The starting design was a nanobody against dihydrofolate reductase from the Patescibacteria group. It sat with all three CDRs and part of its framework against the target.

Target sequence: MLSLIAAISENNCIGKDNALLWDIPEDMKHFKNVTFGHIVLMGRNTWESIPEKFRPLPNRKNIVITRDMNYEVPEGVEIYSSIDEALERYKNENVFIIGGSSIYKQTIEKAEQLFITEVHKVVDGDVFFPEIDKNLFKEIEREKHEGFDFVLYIRSL

Starting nanobody: QVQLVESGGGVVQAGGSLRLSCAASGSTSRIVILAWYRQAPGNVRRLVAAIAKNSDFTNYEDSVRGRFTISRDNAENTVSLQMNSLKPEDTAIYYCNVDIRIGSGRKTTESWGQGTQVTVSS

Predicted starting complex, target first:
Amino acid sequence: MLSLIAAISENNCIGKDNALLWDIPEDMKHFKNVTFGHIVLMGRNTWESIPEKFRPLPNRKNIVITRDMNYEVPEGVEIYSSIDEALERYKNENVFIIGGSSIYKQTIEKAEQLFITEVHKVVDGDVFFPEIDKNLFKEIEREKHEGFDFVLYIRSL
Amino acid sequence: QVQLVESGGGVVQAGGSLRLSCAASGSTSRIVILAWYRQAPGNVRRLVAAIAKNSDFTNYEDSVRGRFTISRDNAENTVSLQMNSLKPEDTAIYYCNVDIRIGSGRKTTESWGQGTQVTVSS
Repeated sequence: MLSLIAAISENNCIGKDNALLWDIPEDMKHFKNVTFGHIVLMGRNTWESIPEKFRPLPNRKNIVITRDMNYEVPEGVEIYSSIDEALERYKNENVFIIGGSSIYKQTIEKAEQLFITEVHKVVDGDVFFPEIDKNLFKEIEREKHEGFDFVLYIRSL
Repeated sequence: QVQLVESGGGVVQAGGSLRLSCAASGSTSRIVILAWYRQAPGNVRRLVAAIAKNSDFTNYEDSVRGRFTISRDNAENTVSLQMNSLKPEDTAIYYCNVDIRIGSGRKTTESWGQGTQVTVSS
């Protein structure tokens, strides 16, 4: 199963170079709970935005997409130069795309689920989440909080 | 500036337990990560465990996973390391460490304690 997980602002922003939106404490807990025990796949910039003391993300298989096959990663982290190659290798697993913008854009049409935190702010950022096609994805759950909602979109048949 | 004071080190038999504590004082509101490191004789200083200030995110060195537990008390500005099932190879100087956000961005600096000795006898 392929899922995307992201926090997005009212203006569809996911960050400014360094993924600013995920420092909301409740969203950090939500991210951990949703991805725990599964595979997380990310671009190099997203990997580098995780504090070194917390990477690799514990209790999850970490996959980094980069064209630099000499990029150094800790033991147990896997590097792929192709998203499709990584997704084929793990096609029978639960895989969560955790960023960035390019990886989201390349994978959203293949995804079965979107775990979206809708942040109730307009932010001045330069990194955006791809448009969610509402004919392809239907909202099935919404949990309301002060300043944000946790939303689950499912691919419709 | 942040000052760190460790306590709880000592000598313990293999299989025993110790609890390390570290009290942070000074400009503590900008702390974002709290951690324990250790340095065995003749080796480099290595991360043992880390905990985020504002979430339950933790990380552990593989050799201590399941035996050691890091915890924090934000009201007291303390970080603790519960060390169970201690082995002779856990013998080291243990250092308290914090990451402190500087400015408005993601840049951080570190502050270190003086260290506390843990000796595990066989």

Numbering is sequential along each chain, not by an antibody scheme. All structures and binding effects here are predictions, and experiments might disagree.

The target's K53 was enclosed by binder residues I33, A35, Y37, L47 and A50. It also formed salt bridges with D99 and E110 and a hydrogen bond with N97, all in CDR3. Beside it, target F54 lay against I33 and much of CDR2, while the binder's F57 reached a target helix at M28 and K32.

## Step 1: I33L/R106L

I33L/R106L was predicted to be damaging. In CDR1, I33 had rested against target P51, K53 and F54, and in CDR3, R106 had hydrogen-bonded to the backbone of target S49. Leucine branches differently from isoleucine and lacks arginine's polar tip, but the variant could not be placed reliably, leaving the cause open.

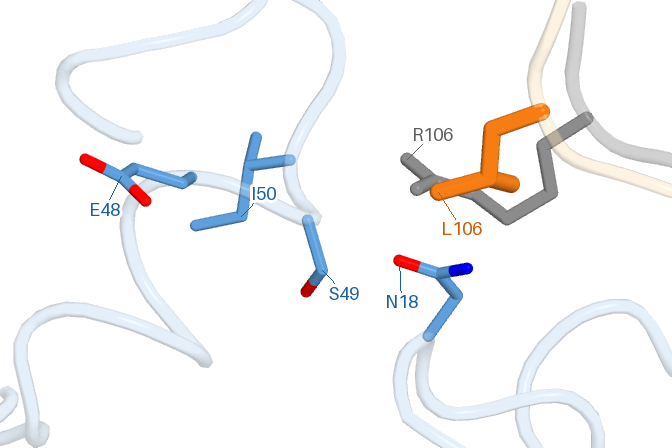
R106L laid onto the earlier pose near target N18, E48, S49 and I50, with the old side chain gray, the new one orange and target residues blue. Dashes in these pictures mark polar contacts in a single prediction; the text follows the consensus of the predictions, so the two can differ.

## Step 2: I33L/F57N

Predicted affinity decreased with I33L/F57N, and again no dependable pose emerged. Besides reshaping position 33, this put a small amide in place of the CDR2 ring that had contacted target M28, K32 and F54. Either swap could have been responsible.

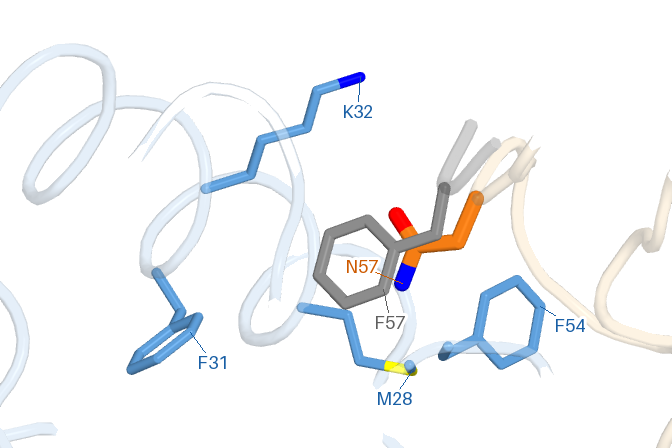
F57N beside target M28, F31, K32 and F54.

## Step 3: D56A

D56A came out behind in the prediction, with its placement uncertain. D56 in CDR2 had only grazed target K29 and K32. Its charge may have complemented those lysines, but such faint contacts do not explain the loss.

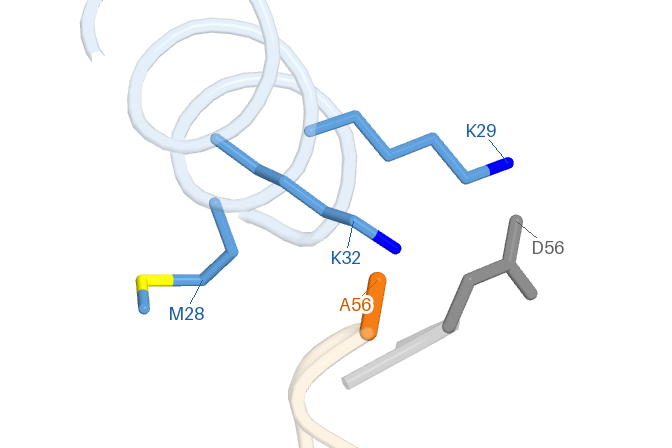
D56A near target M28, K29 and K32.

## Step 4: I51P/D99E

I51P/D99E was predicted to destabilize the complex and gave no clear binding mode. I51 in CDR2 had hardly met target F54, but proline could distort its strand. Glutamate kept the charge of D99 while adding length, which may have misaligned the salt bridge to target K53.

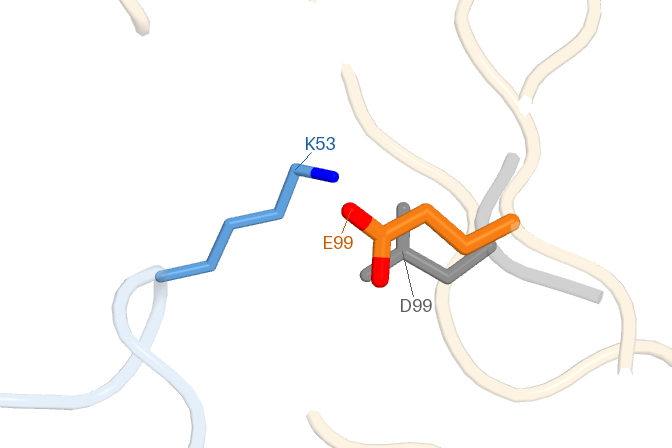
D99E laid onto the earlier pose at target K53.

## Step 5: N59D

N59D lowered predicted affinity. N59 in CDR2 had leaned on target F54 and hydrogen-bonded to the backbone of K53. Aspartate is similar in size but cannot donate a hydrogen bond, a plausible cause, though the variant's pose was too uncertain to confirm it.

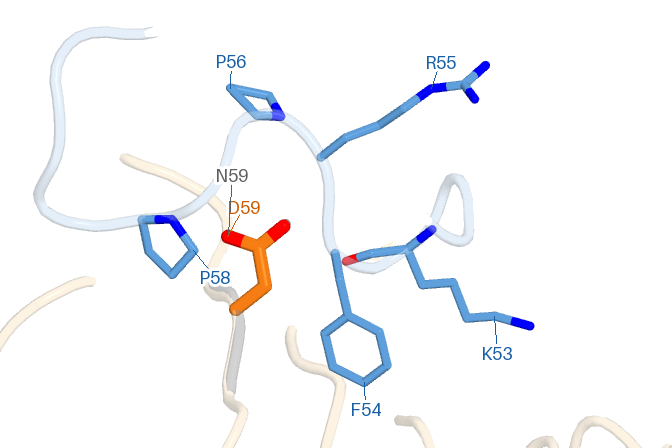
N59D laid onto the earlier pose near target K53, F54 and P58.

## Step 6: A35S/D99N

The prediction put A35S/D99N behind, without a trustworthy pose. Both swaps altered the surroundings of target K53: serine added a hydroxyl where A35 in CDR1 had offered a nonpolar contact, and asparagine removed the charge needed for the D99 salt bridge.

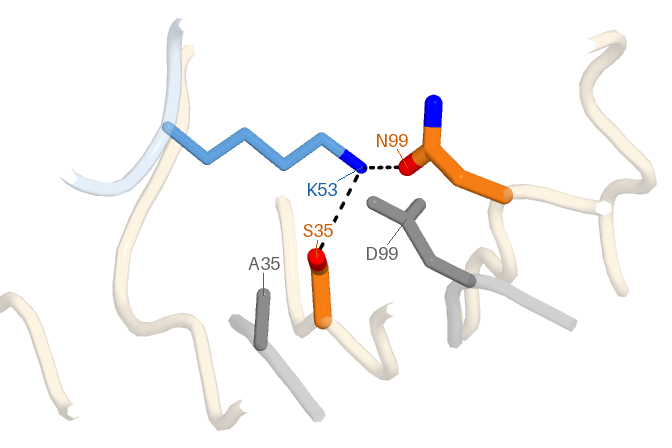
A35S/D99N around target K53.

## Step 7: N97W

N97W was predicted to be damaging. N97 had hydrogen-bonded to target K53, and tryptophan probably crowded that enclosed lysine while depriving it of a partner. The model found no convincing placement for the variant.

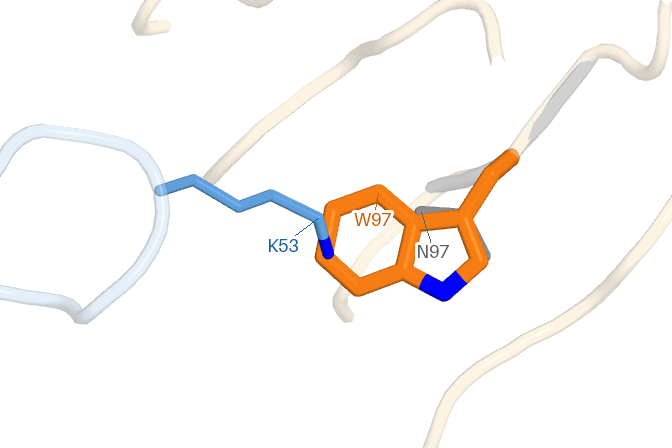
N97W laid onto the earlier pose at target K53.

## Step 8: D56G/E110P

D56G/E110P was predicted to be tolerated, but brought no gain, so the starting design remained the current lead. Neither new residue kept a steady target contact, and the E110 salt bridge to target K53 disappeared. Meanwhile, the binder's N54 gained a hydrogen bond to target D23. Either that compensated, or E110 and the charge at 56 were dispensable.

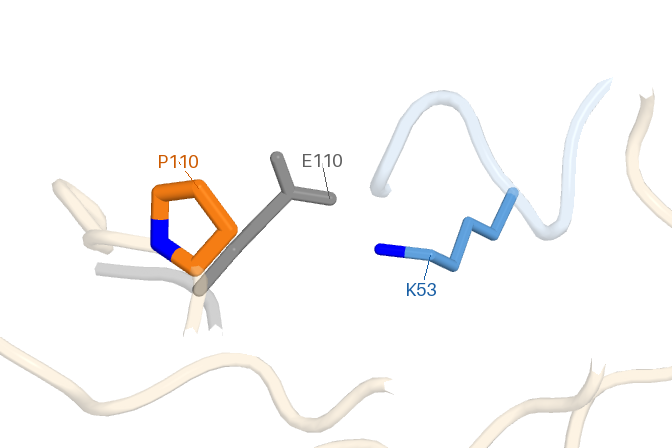
E110P near target K53.

## Step 9: I33L/I51F

Predicted affinity fell with I33L/I51F, and the pose was unresolved. Phenylalanine added bulk at a position that had only skimmed target F54, while leucine again changed the surface facing P51, K53 and F54. Every variant carrying I33L had fallen behind, which cast suspicion on it, although it was never tested alone.

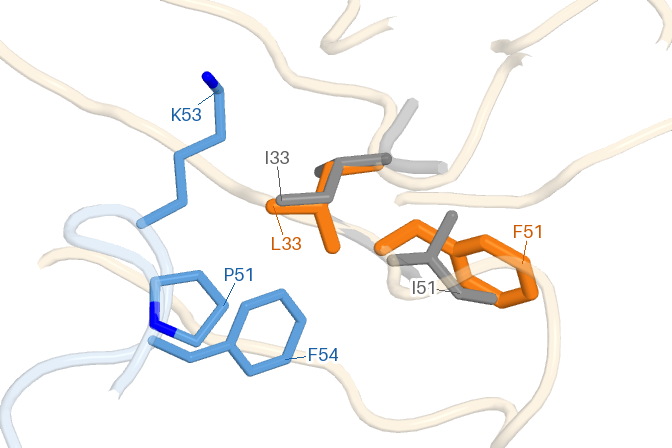
I33L/I51F near target P51, K53 and F54.

## Step 10: T58D/R106K

T58D/R106K was predicted to be advantageous and became the current lead. T58 in CDR2 had only brushed target F54 and P58, whereas aspartate formed a salt bridge with K32. Lysine at 106 left target S49 to lie against N18 and A19, hydrogen-bonding to the N18 backbone. Both swaps made new polar contacts, so the credit could not be divided.

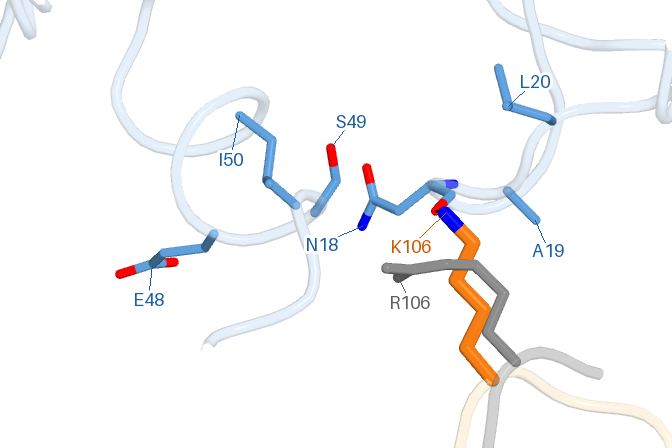
R106K beside target N18, A19, L20 and S49.

## Step 11: A52M/N54R

A52M/N54R increased predicted affinity, and both CDR2 swaps were carried forward. A52 had contacted target F54, and the longer methionine reached M28 as well, plausibly filling nonpolar space between them. R54, like the asparagine before it, made only glancing contact with target D23 and P25. Elsewhere, binder F57 gained contact with target K32, and N59 with P58.

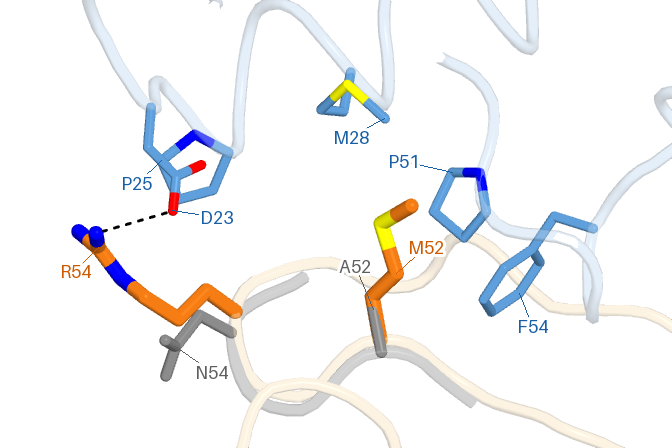
A52M/N54R near target D23, P25, M28 and F54.

## Step 12: D58T/K106R

Restoring two original residues with D58T/K106R was predicted to destabilize the complex, and the current lead stood. Threonine gave up the salt bridge to target K32, and binder N59 lost contact with P58. Arginine settled against target N18 and S49, which K106 had only grazed in this lead's model. The lost salt bridge seemed the likelier cost in this setting.

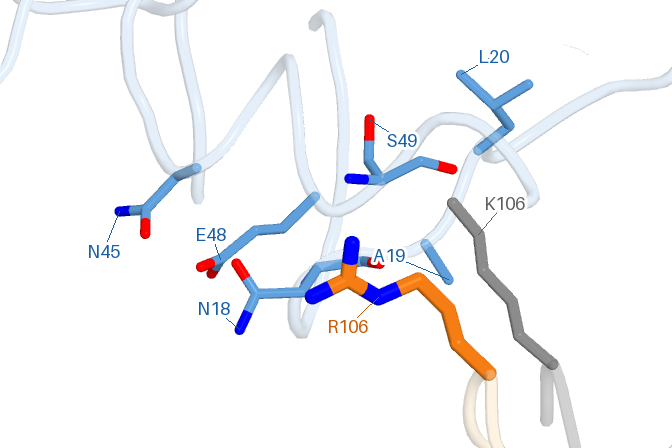
K106R beside target N18, A19 and S49.

## Step 13: F57E

F57E raised predicted affinity by a large margin and became the current lead. In the preceding lead, the ring had contacted target M28, F31, K32, F54, L57 and P58. Glutamate kept K32, F54 and P58 and added a salt bridge to R60. Binder K106 also gained a backbone-to-backbone hydrogen bond with target N18.

This swap stood alone, so the gain was its own. The patch apparently valued a charge partner for R60 above broad aromatic contact, something the shorter, neutral asparagine of step 2 could not have supplied.

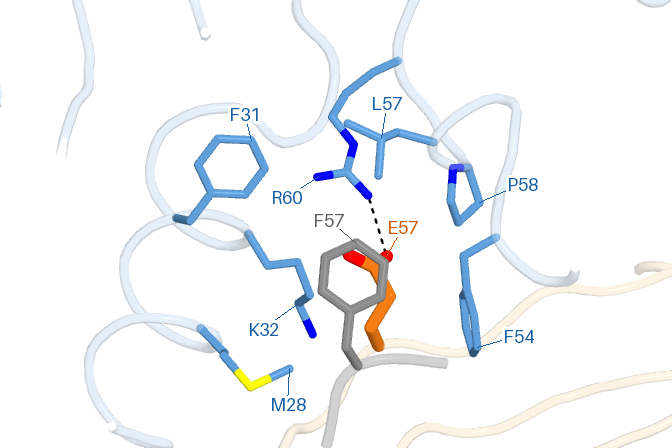
F57E among target M28, F31, K32, F54, P58 and R60.

## Step 14: R54K/D99S

R54K/D99S came out far behind in the prediction. Lysine preserved what R54 was by then doing, forming a salt bridge with target D23 and resting on P25. Serine, however, reduced the D99 salt bridge with target K53 to a hydrogen bond, and binder N97 lost its own bond to that lysine. The contacts pointed to D99S, though the swaps were not separated.

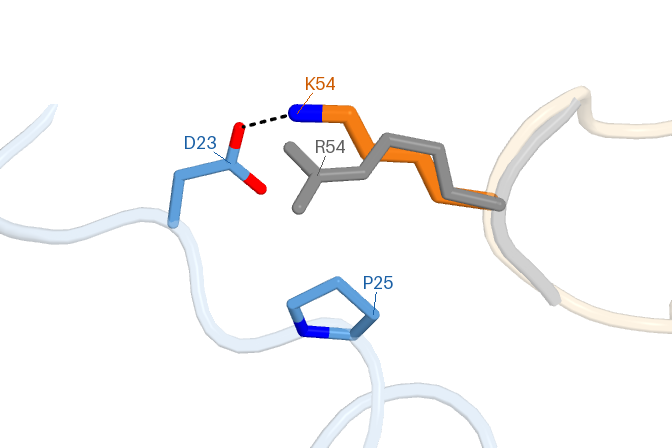
R54K beside target D23 and P25.

## Step 15: K106R

K106R alone left predicted affinity about level and was not adopted. Arginine kept the backbone-to-backbone hydrogen bond and the contact with target N18, losing only A19. A main-chain bond can survive a change of side chain, which may explain why either basic residue served.

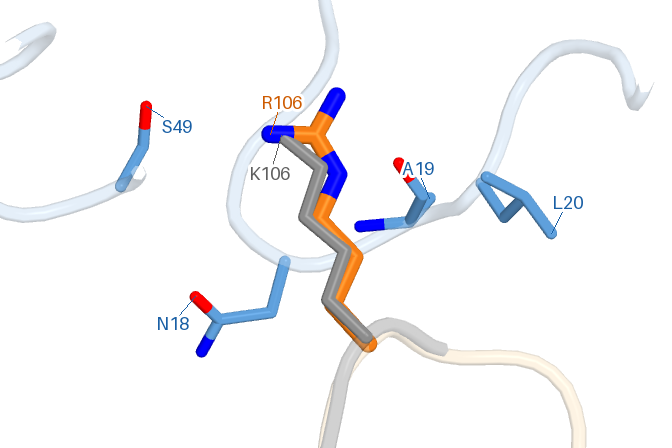
K106R near target N18, A19, L20 and S49.

## Step 16: N59H

N59H was predicted to be damaging and was dropped. Histidine still lay against target F54 and P58, but the hydrogen bond to the K53 backbone was gone. Together with N59D, this suggested that the position needed a donor with the reach and geometry of asparagine.

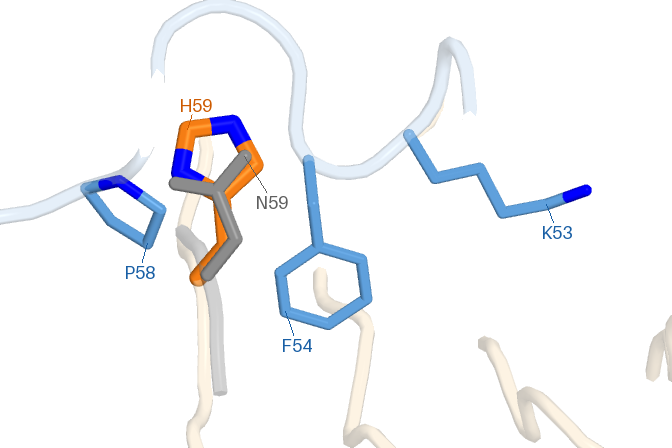
N59H beside target K53, F54 and P58.

## Step 17: R54A/D58T

R54A/D58T came out ahead in the prediction and was kept. Alanine surrendered the salt bridge to target D23 but nestled against P25 and M28, suggesting that a compact nonpolar group suited this spot. D58 no longer bridged to target K32 and, like its replacement, only skirted F54 and P58. That may be why threonine was acceptable here, unlike in step 12.

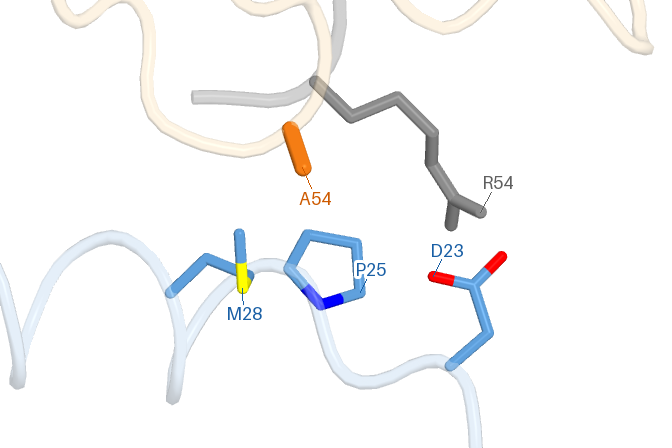
R54A near target D23, P25 and M28.

## The resulting design

The step 17 design was the best overall, far ahead of the start in the prediction and with a confidently modelled interface. It carried A52M/N54A/F57E/R106K.

Final nanobody: QVQLVESGGGVVQAGGSLRLSCAASGSTSRIVILAWYRQAPGNVRRLVAAIMKASDETNYEDSVRGRFTISRDNAENTVSLQMNSLKPEDTAIYYCNVDIRIGSGKKTTESWGQGTQVTVSS

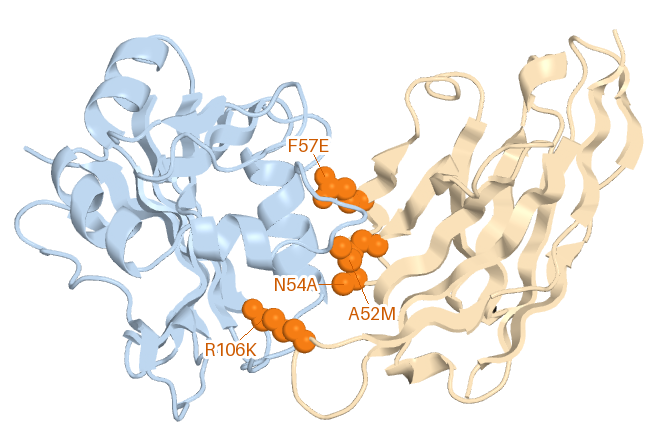
The whole final complex, with the target pale blue, the binder pale orange and the side chains that differ from the start as orange spheres.

## What this target wants

The predictions favor enclosing target K53 with binder A35, Y37, L47 and A50, and meeting its charge with aspartate at 99 and asparagine at 97. E110 also paired with it but appeared less essential. Around target F54, they favor isoleucine at 33, methionine at 52 and asparagine at 59, the last also bonding to the K53 backbone.

The clearest single gain came from glutamate at binder 57, facing target R60. Alanine at 54 suited target P25 and M28, although it arrived with another swap, and either lysine or arginine worked at 106 beside N18.

The predictions argue against bulk at 97, aspartate or histidine at 59, and alanine at 56. Replacing I33, I51 or D99 also looked risky, though those swaps were only seen in pairs.